Target, a MoaD/ThiS family protein from Nocardia: MHTVILPAALRVHADGIPKVQCPGSTLDDVISHLTRQYPGIGSRIISADNTIRRFVNIYVDDEDVRSLNGMSTPLQEGATIIILSAVAGG

Starting design, a 93-residue minibinder: SSYERDFVREMREAFREIDELEEELEAAEEDDPVAEEFRVTAENIRELFRLYLYFRENPKGGDEEDERQRRQIERVLRKLIRRFRRLRRRRRQ

Co-folded model of the target and the binder:
């Protein structure tokens, strides 16, 4: 199980919950599970081609996943995943 | 704690730098991609610091897990601040 930490912009799609427990071996598994739990959240994180959206940043245990394997990034047990979804221009 | 006070002071300094640069950017063209990257990075720093404060004041689950996650947030904040400062240096050149 991993902990996904959600910013305020995403919490509106997760019943206001700031942390969600998700299983998975890769980031892709975790985001798929999160989207099944909260259907509106996936389209705010990934594009239709399953890549991370431009102004979304995801950190797995302190590392930006764009510096790792992106959606294929493997997860150690008990990983913490921080999702930042800043909106450009406010 | 002395550690938390030092981190909060570090964050105050970073927010002063962010505010100063955003004031300079009000004169910049709105479609400047470097200015856009500054604004996105600044908003990420603000949002993540709000999360830091939220979790500090609203611990849930085990205390050890909450503290680990707060320290991870601190480390990510420091990475974002370094990115902000790198972007600022390049703009000033």
């Amino acid at each position: 199980m991993h902990t996904v930490i959600l910013p305020a912009a995403l919490r509106v799609h997760a019943d206001g919950i700031p942390k969600v427990q998700c299983p998975g071996s890769t980031l892709d598994d975790v985001i798929s599970h999160l989207t099944r739990q909260y259907p509106g959240i996936g389209s705010r994180i990934i594009s239709a081609d399953n890549t991370i959206r431009r102004f979304v940043n995801i950190y797995v245990d302190d590392e930006d996943v764009r510096s790792l394997n992106g959606m294929s990034t493997p997860l150690q047990e008990g990983a913490t995943i921080i999702i930042l979804s800043a909106v450009a221009g406010g | 704690s002395s550690y938390e006070r030092d981190f909060v002071r570090e964050m105050r300094e970073a927010f002063r730098e962010i505010d100063e640069l955003e004031e300079e950017l009000e004169a910049a063209e709105e479609d400047d991609p470097v200015a856009e990257e500054f604004r996105v990075t600044a908003e990420n720093i603000r949002e993540l610091f709000r999360l830091y404060l939220y979790f500090r004041e609203n611990p849930k689950g085990g205390d050890e897990e909450d503290e680990r996650q707060r320290r991870q947030i601190e480390r990510v904040l420091r990475k974002l601040i370094r990115r902000f400062r790198r972007l600022r240096r390049r703009r000033r050149q």

The binder's second and third helices lie across target strands bearing Ile5, Tyr59 and Leu84. Around them are the target's Phe55 and Ala86 and its charged Lys19, Arg54, Asp62 and Glu63. All structures and binding effects here are computed, not measured. Each round makes substitutions in the template, the best design so far.

Q: What follows from E36L, in binder helix 2?

A: The modelled interaction is about as strong as before. Leucine loses the salt bridge from Glu36 to target Arg54 but still touches target Phe55, suggesting that the charge pair adds little net benefit. The template stays.

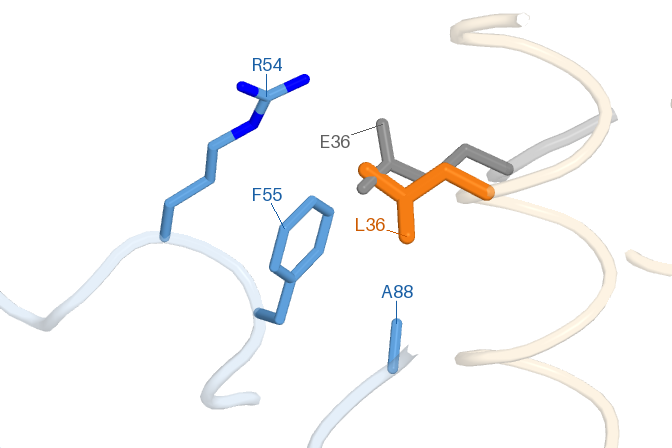
E36L near target Arg54, Phe55 and Ala88, with the old side chain gray, the new one orange and target residues blue. These views use one predicted model apiece and draw its polar contacts as dashes; some don't hold up in repeat predictions, and the text doesn't count them.

Q: How does L51T, further along helix 2, fare?

A: It outperforms the template in silico and replaces it. Leu51 lies against target Ile5, Leu6 and Pro7, whereas the smaller threonine hydrogen-bonds to target Arg11. Binder Gln72 also gains contact with target Asp62, and binder Ile73 with target Ile5. The benefit may come from the new bond, a closer fit of helix 3, or both.

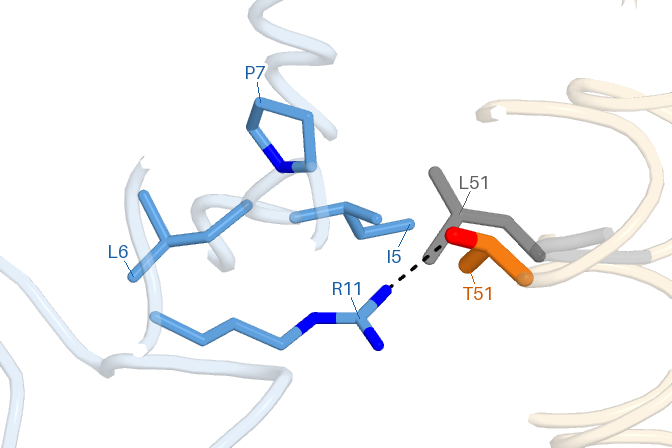
L51T with target Ile5, Leu6, Pro7 and Arg11.

Q: What if L48A in helix 2 is combined with Q72E and L80M in helix 3?

A: The modelled interaction gets much weaker, and none is kept. Ala48 still reaches target Leu84 but no longer Ile82. Glu72 loses glutamine's hydrogen bonds to target Asp61 and Thr80, while Met80 adds contact with target Tyr59. The bond from binder Thr51 to target Arg11 also disappears. Lost nonpolar contact and a negative charge near the target's acidic loop are plausible causes, though they cannot be separated.

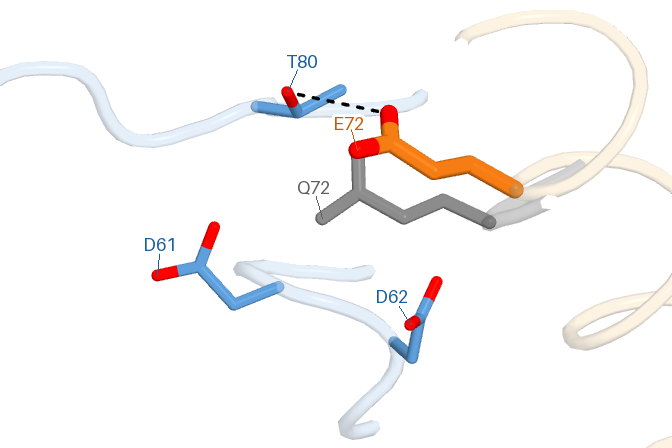
Q72E with target Asp61, Asp62 and Thr80.

Q: What does L48F do on its own?

A: It underperforms by a wide margin in silico, so Leu48 stays. Phenylalanine meets target Ile82 and Leu84, just as leucine does. Binder Glu47 gains a hydrogen bond to the backbone of target Ala8, but binder Gln72 loses its bond to target Asp61, and binder Arg75 fits less closely against target Asp62. The ring may be too bulky to let helix 3 settle.

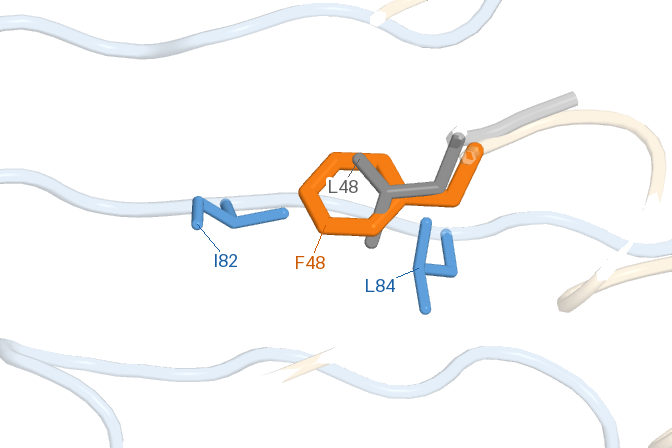
L48F with target Ile82 and Leu84.

Q: What comes of N44I in helix 2 with I73F and R75N in helix 3?

A: Together they weaken the modelled interaction and are dropped. Ile44 extends beyond target Leu84 to Asn57 and Ala86, and Phe73 beyond target Ile5 to Ile82. However, Asn75 offers target Asp62 a hydrogen bond in place of a salt bridge. Binder Asp66, Gln69 and Gln72 also lose polar links to target Lys19, Thr3 and Asp61, respectively. These losses may outweigh the added packing.

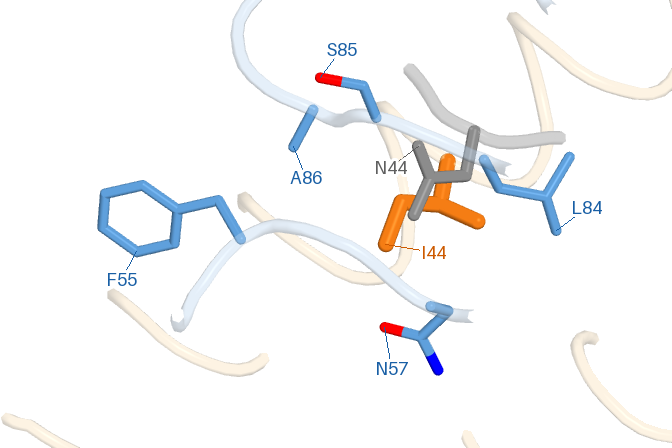
N44I with target Phe55, Asn57, Leu84, Ser85 and Ala86.

Q: F55Y adds a hydroxyl late in binder helix 2. What is the effect?

A: The variant underperforms in silico and is set aside. The binder's Phe55 rests against target Ile5, Pro18 and Lys19, while tyrosine retains only Lys19. The hydroxyl may be hard to accommodate on this largely nonpolar patch.

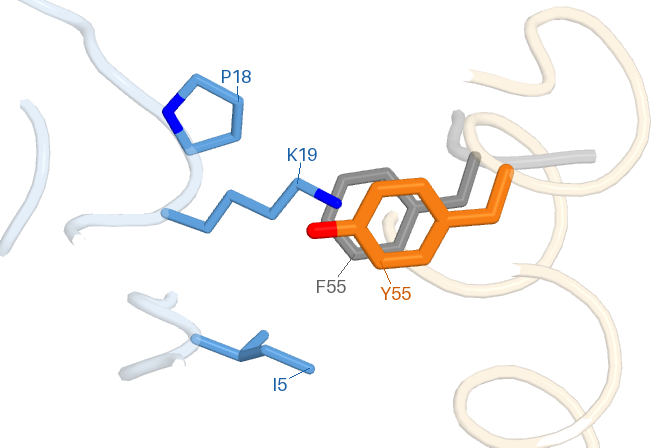
F55Y with target Ile5, Pro18 and Lys19.

Q: How does E65D, in helix 3, compare with the template?

A: They are roughly level in silico, and the template stands. Glu65 only grazes target Thr3, and the shorter aspartate has no lasting partner, so there seems to be little to lose.

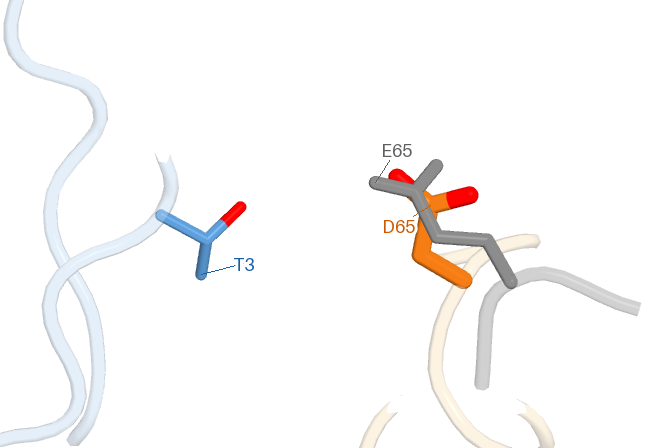
E65D with target Thr3.

Q: What happens when helix 3 takes R75K, L80Y and R83K?

A: The modelled interaction gets weaker, so the set is discarded. Lys75 preserves the salt bridge to target Asp62, and position 83 has no stable contact either way. Tyr80 keeps leucine's contact with target Leu84 and adds hydrogen bonds to target Asn57 and Tyr59. Yet binder Glu36 and Val40 both leave target Phe55, which hints that the local gains come at the expense of helix 2.

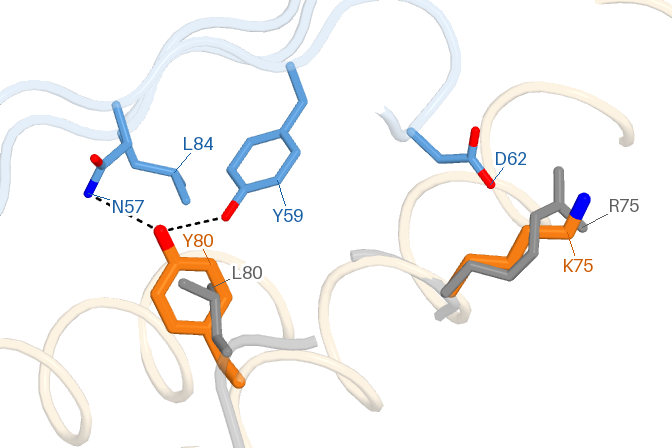
L80Y and R75K with target Asn57, Tyr59, Asp62 and Leu84.

Q: What if F55M replaces the binder's ring with a flexible chain?

A: Predicted binding hardly changes, and phenylalanine is retained. Methionine gives up target Ile5 and Pro18 and merely brushes Lys19. Since this costs so little, lost contacts alone do not explain the earlier tyrosine result.

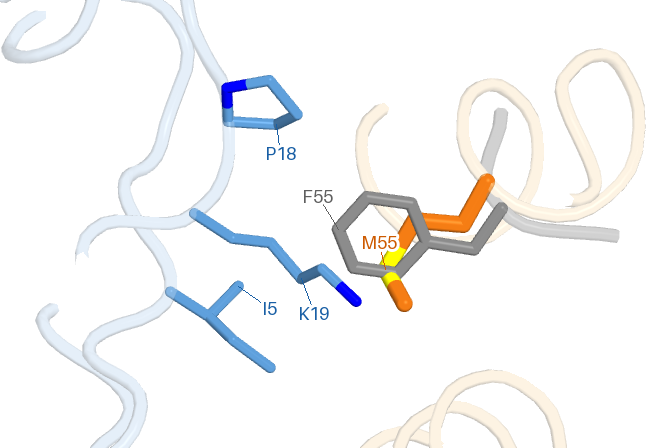
F55M with target Ile5, Pro18 and Lys19.

Q: How do E43Q and N44F in helix 2 fare alongside E65R in helix 3?

A: The modelled interaction gets stronger, and all three enter the template. Where Asn44 touches only target Leu84, Phe44 spreads over target Phe55, Asn57, Leu84, Ser85 and Ala86. Glu43 has no stable partner, but Gln43 meets target Ala86 and Gly90 and hydrogen-bonds to the backbone of Val87. Arg65 makes no lasting contact. The broad ring and the backbone bond are the likeliest contributors, although neither is tested alone.

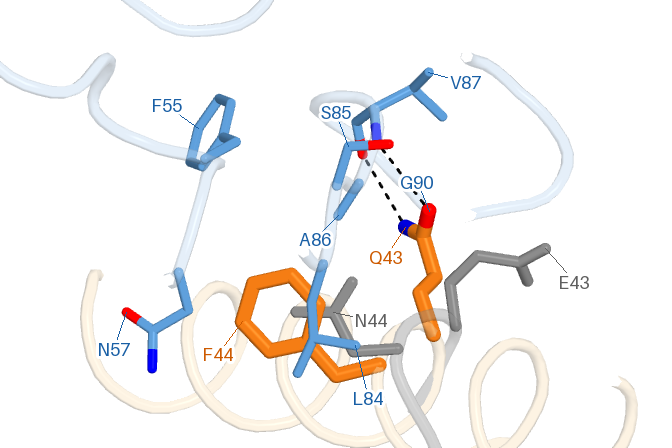
N44F and E43Q with target Phe55, Asn57, Leu84, Ser85, Ala86, Val87 and Gly90.

Q: What results from L48K, which puts a charge in helix 2?

A: It underperforms heavily in silico and is rejected. Leu48 sits against target Leu84, but the lysine variant cannot be placed reliably on the target, so its contacts are unknown. The cost of burying a charge against a nonpolar surface is a reasonable guess at the cause.

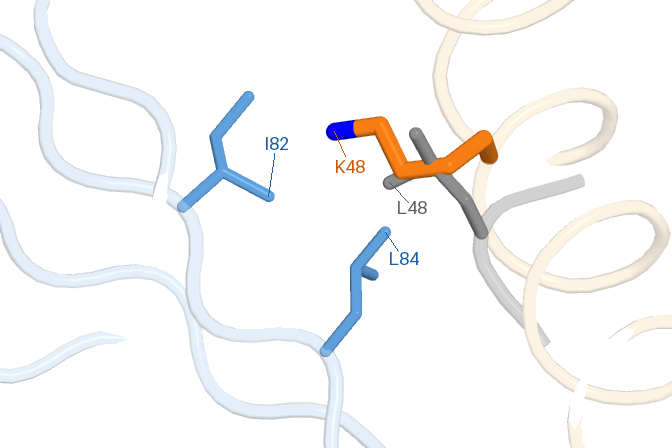
L48K with target Ile82 and Leu84.

Q: And K79L, which removes a charge from helix 3?

A: The modelled interaction holds about steady, and Lys79 stays. Lysine forms a salt bridge with target Glu63 and a hydrogen bond to the backbone of Asp62, whereas leucine only skims Asp62. Competition from water may make these polar links worth little.

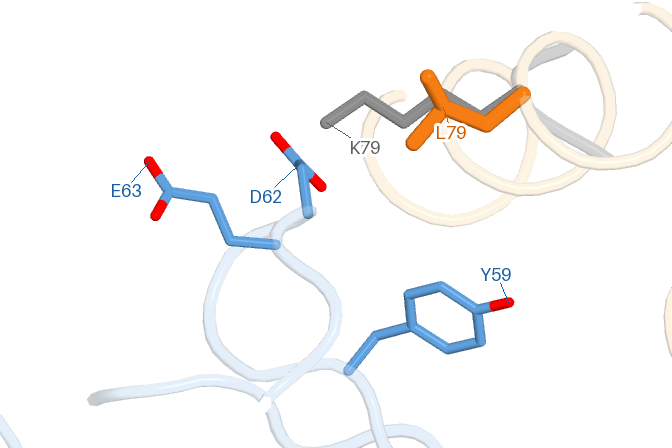
K79L with target Tyr59, Asp62 and Glu63.

Q: What does E36L do now that the template carries Gln43 and Phe44?

A: Again it makes little difference in silico and is not adopted. Leucine keeps target Phe55 and exchanges the salt bridge to target Arg54 for contact with Ala88, apparently an even trade.

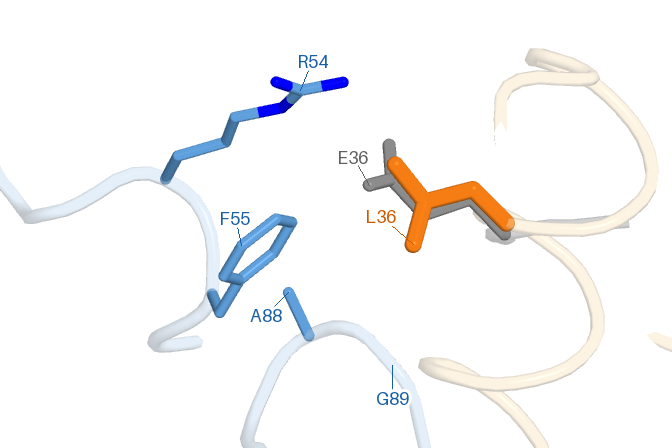
E36L with target Arg54, Phe55, Ala88 and Gly89.

Q: What is the outcome of Q72V, in helix 3?

A: This variant outperforms the template in silico and takes its place. Valine loses glutamine's hydrogen bond to target Thr80 but nestles against Asp61 as well as Asp62 and Thr80. Target Asp62 also gains a contact from binder Val76 and a salt bridge from binder Lys79. A compact, uncharged side chain probably lets the helix fit the acidic loop more closely.

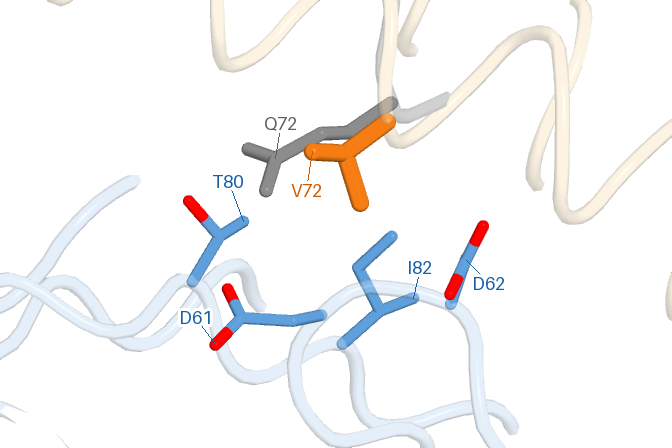
Q72V with target Asp61, Asp62, Thr80 and Ile82.

Q: With Val72 in the template, how does L48F fare?

A: The modelled interaction becomes far weaker, and leucine remains. The ring touches target Ile82 in addition to leucine's partner Leu84, and binder Tyr54 gains target Pro18. These contacts do not explain the drop, though the repeated result suggests a poor match in shape.

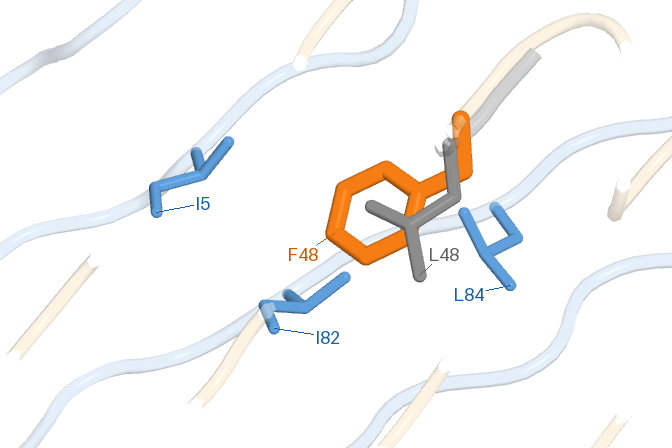
L48F with target Ile5, Ile82 and Leu84.

Q: What does the charge reversal E57R do in helix 2?

A: It leaves predicted binding essentially unchanged and is not carried forward. Neither glutamate nor arginine steadily engages the target here, which probably explains the indifference.

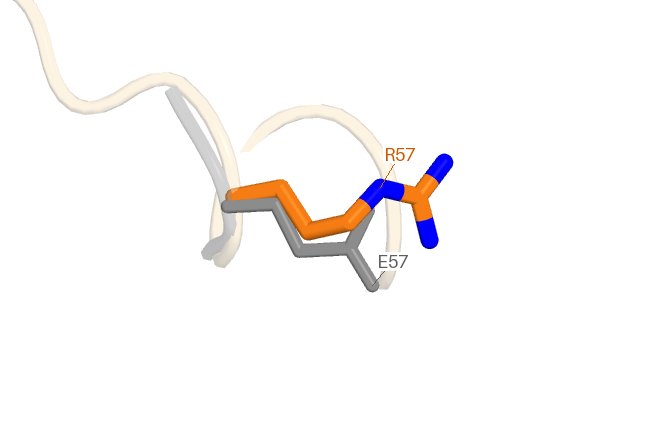
E57R, with no target residue near enough to draw.

Q: What about F55L in binder helix 2, K60A in the following loop and E64R in helix 3?

A: The combination roughly ties in silico, leaving the template as it is. Leu55 covers target Ile5, Pro18 and Lys19 as phenylalanine does, and binder Tyr54 picks up target Pro18. Binder positions 60 and 64 have no lasting contacts before or after. An aromatic ring appears optional at 55.

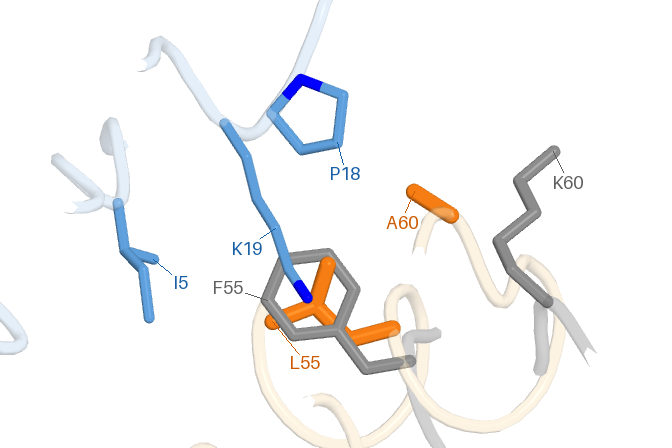
F55L and K60A with target Ile5, Pro18 and Lys19.

Q: How does E36L behave alongside Val72?

A: The modelled interaction is once more about the same, so Glu36 stays. Leucine lies against target Phe55 and Ala88, which seems to offset losing the salt bridge to target Arg54.

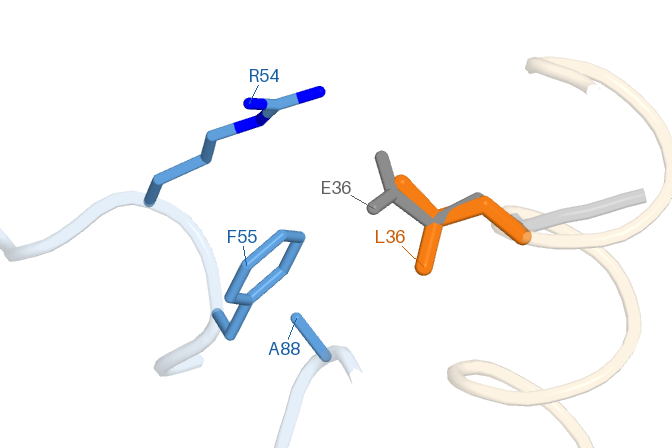
E36L with target Arg54, Phe55 and Ala88.

The best design carries L51T, E43Q, N44F, E65R and Q72V. It far outperforms the starting design in silico, and its interface is predicted with confidence.

Final sequence: SSYERDFVREMREAFREIDELEEELEAAEEDDPVAEEFRVTAQFIRELFRTYLYFRENPKGGDERDERQRRVIERVLRKLIRRFRRLRRRRRQ

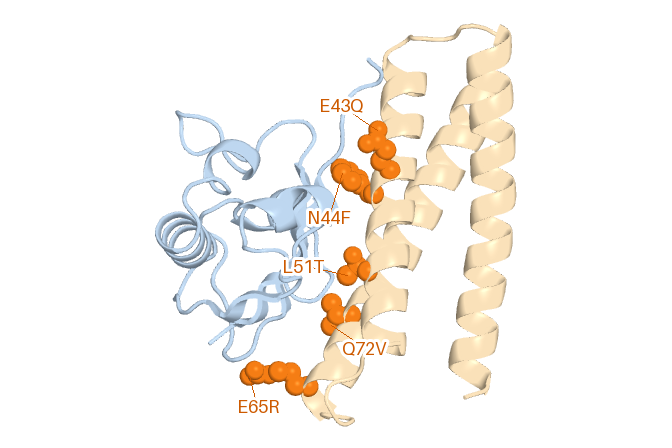
The final complex, with the target pale blue, the binder pale orange and side chains that differ from the start as orange spheres.

On binder helix 2, the predictions favor a medium-sized nonpolar side chain at position 48, leucine, against target Leu84. They also favor the small, polar Thr51 within reach of target Arg11. As a pair, aromatic Phe44 and the amide of Gln43 suit the target's stretch from Leu84 to Val87, next to where binder Val40 meets target Phe55 and Ala86.

On helix 3, they favor compact, neutral Val72 beside target Asp61 and Asp62, with Ile73 and Val76 covering the target's strands. Arg75 and Lys79 complement the acidic loop, although Lys79 is replaceable and Arg75 is never changed alone. Elsewhere, binder position 36 accepts glutamate or leucine, 55 accepts phenylalanine, methionine or leucine, and 57, 60, 64 and 65 appear to matter little.

The predictions argue against phenylalanine or lysine at binder position 48 and tyrosine at 55. Ala48, Glu72, Asn75 and Tyr80 are suspect too, but only on the evidence of combined substitutions. Extra contact is no guarantee of stronger predicted binding, particularly when it coincides with losses elsewhere along either helix.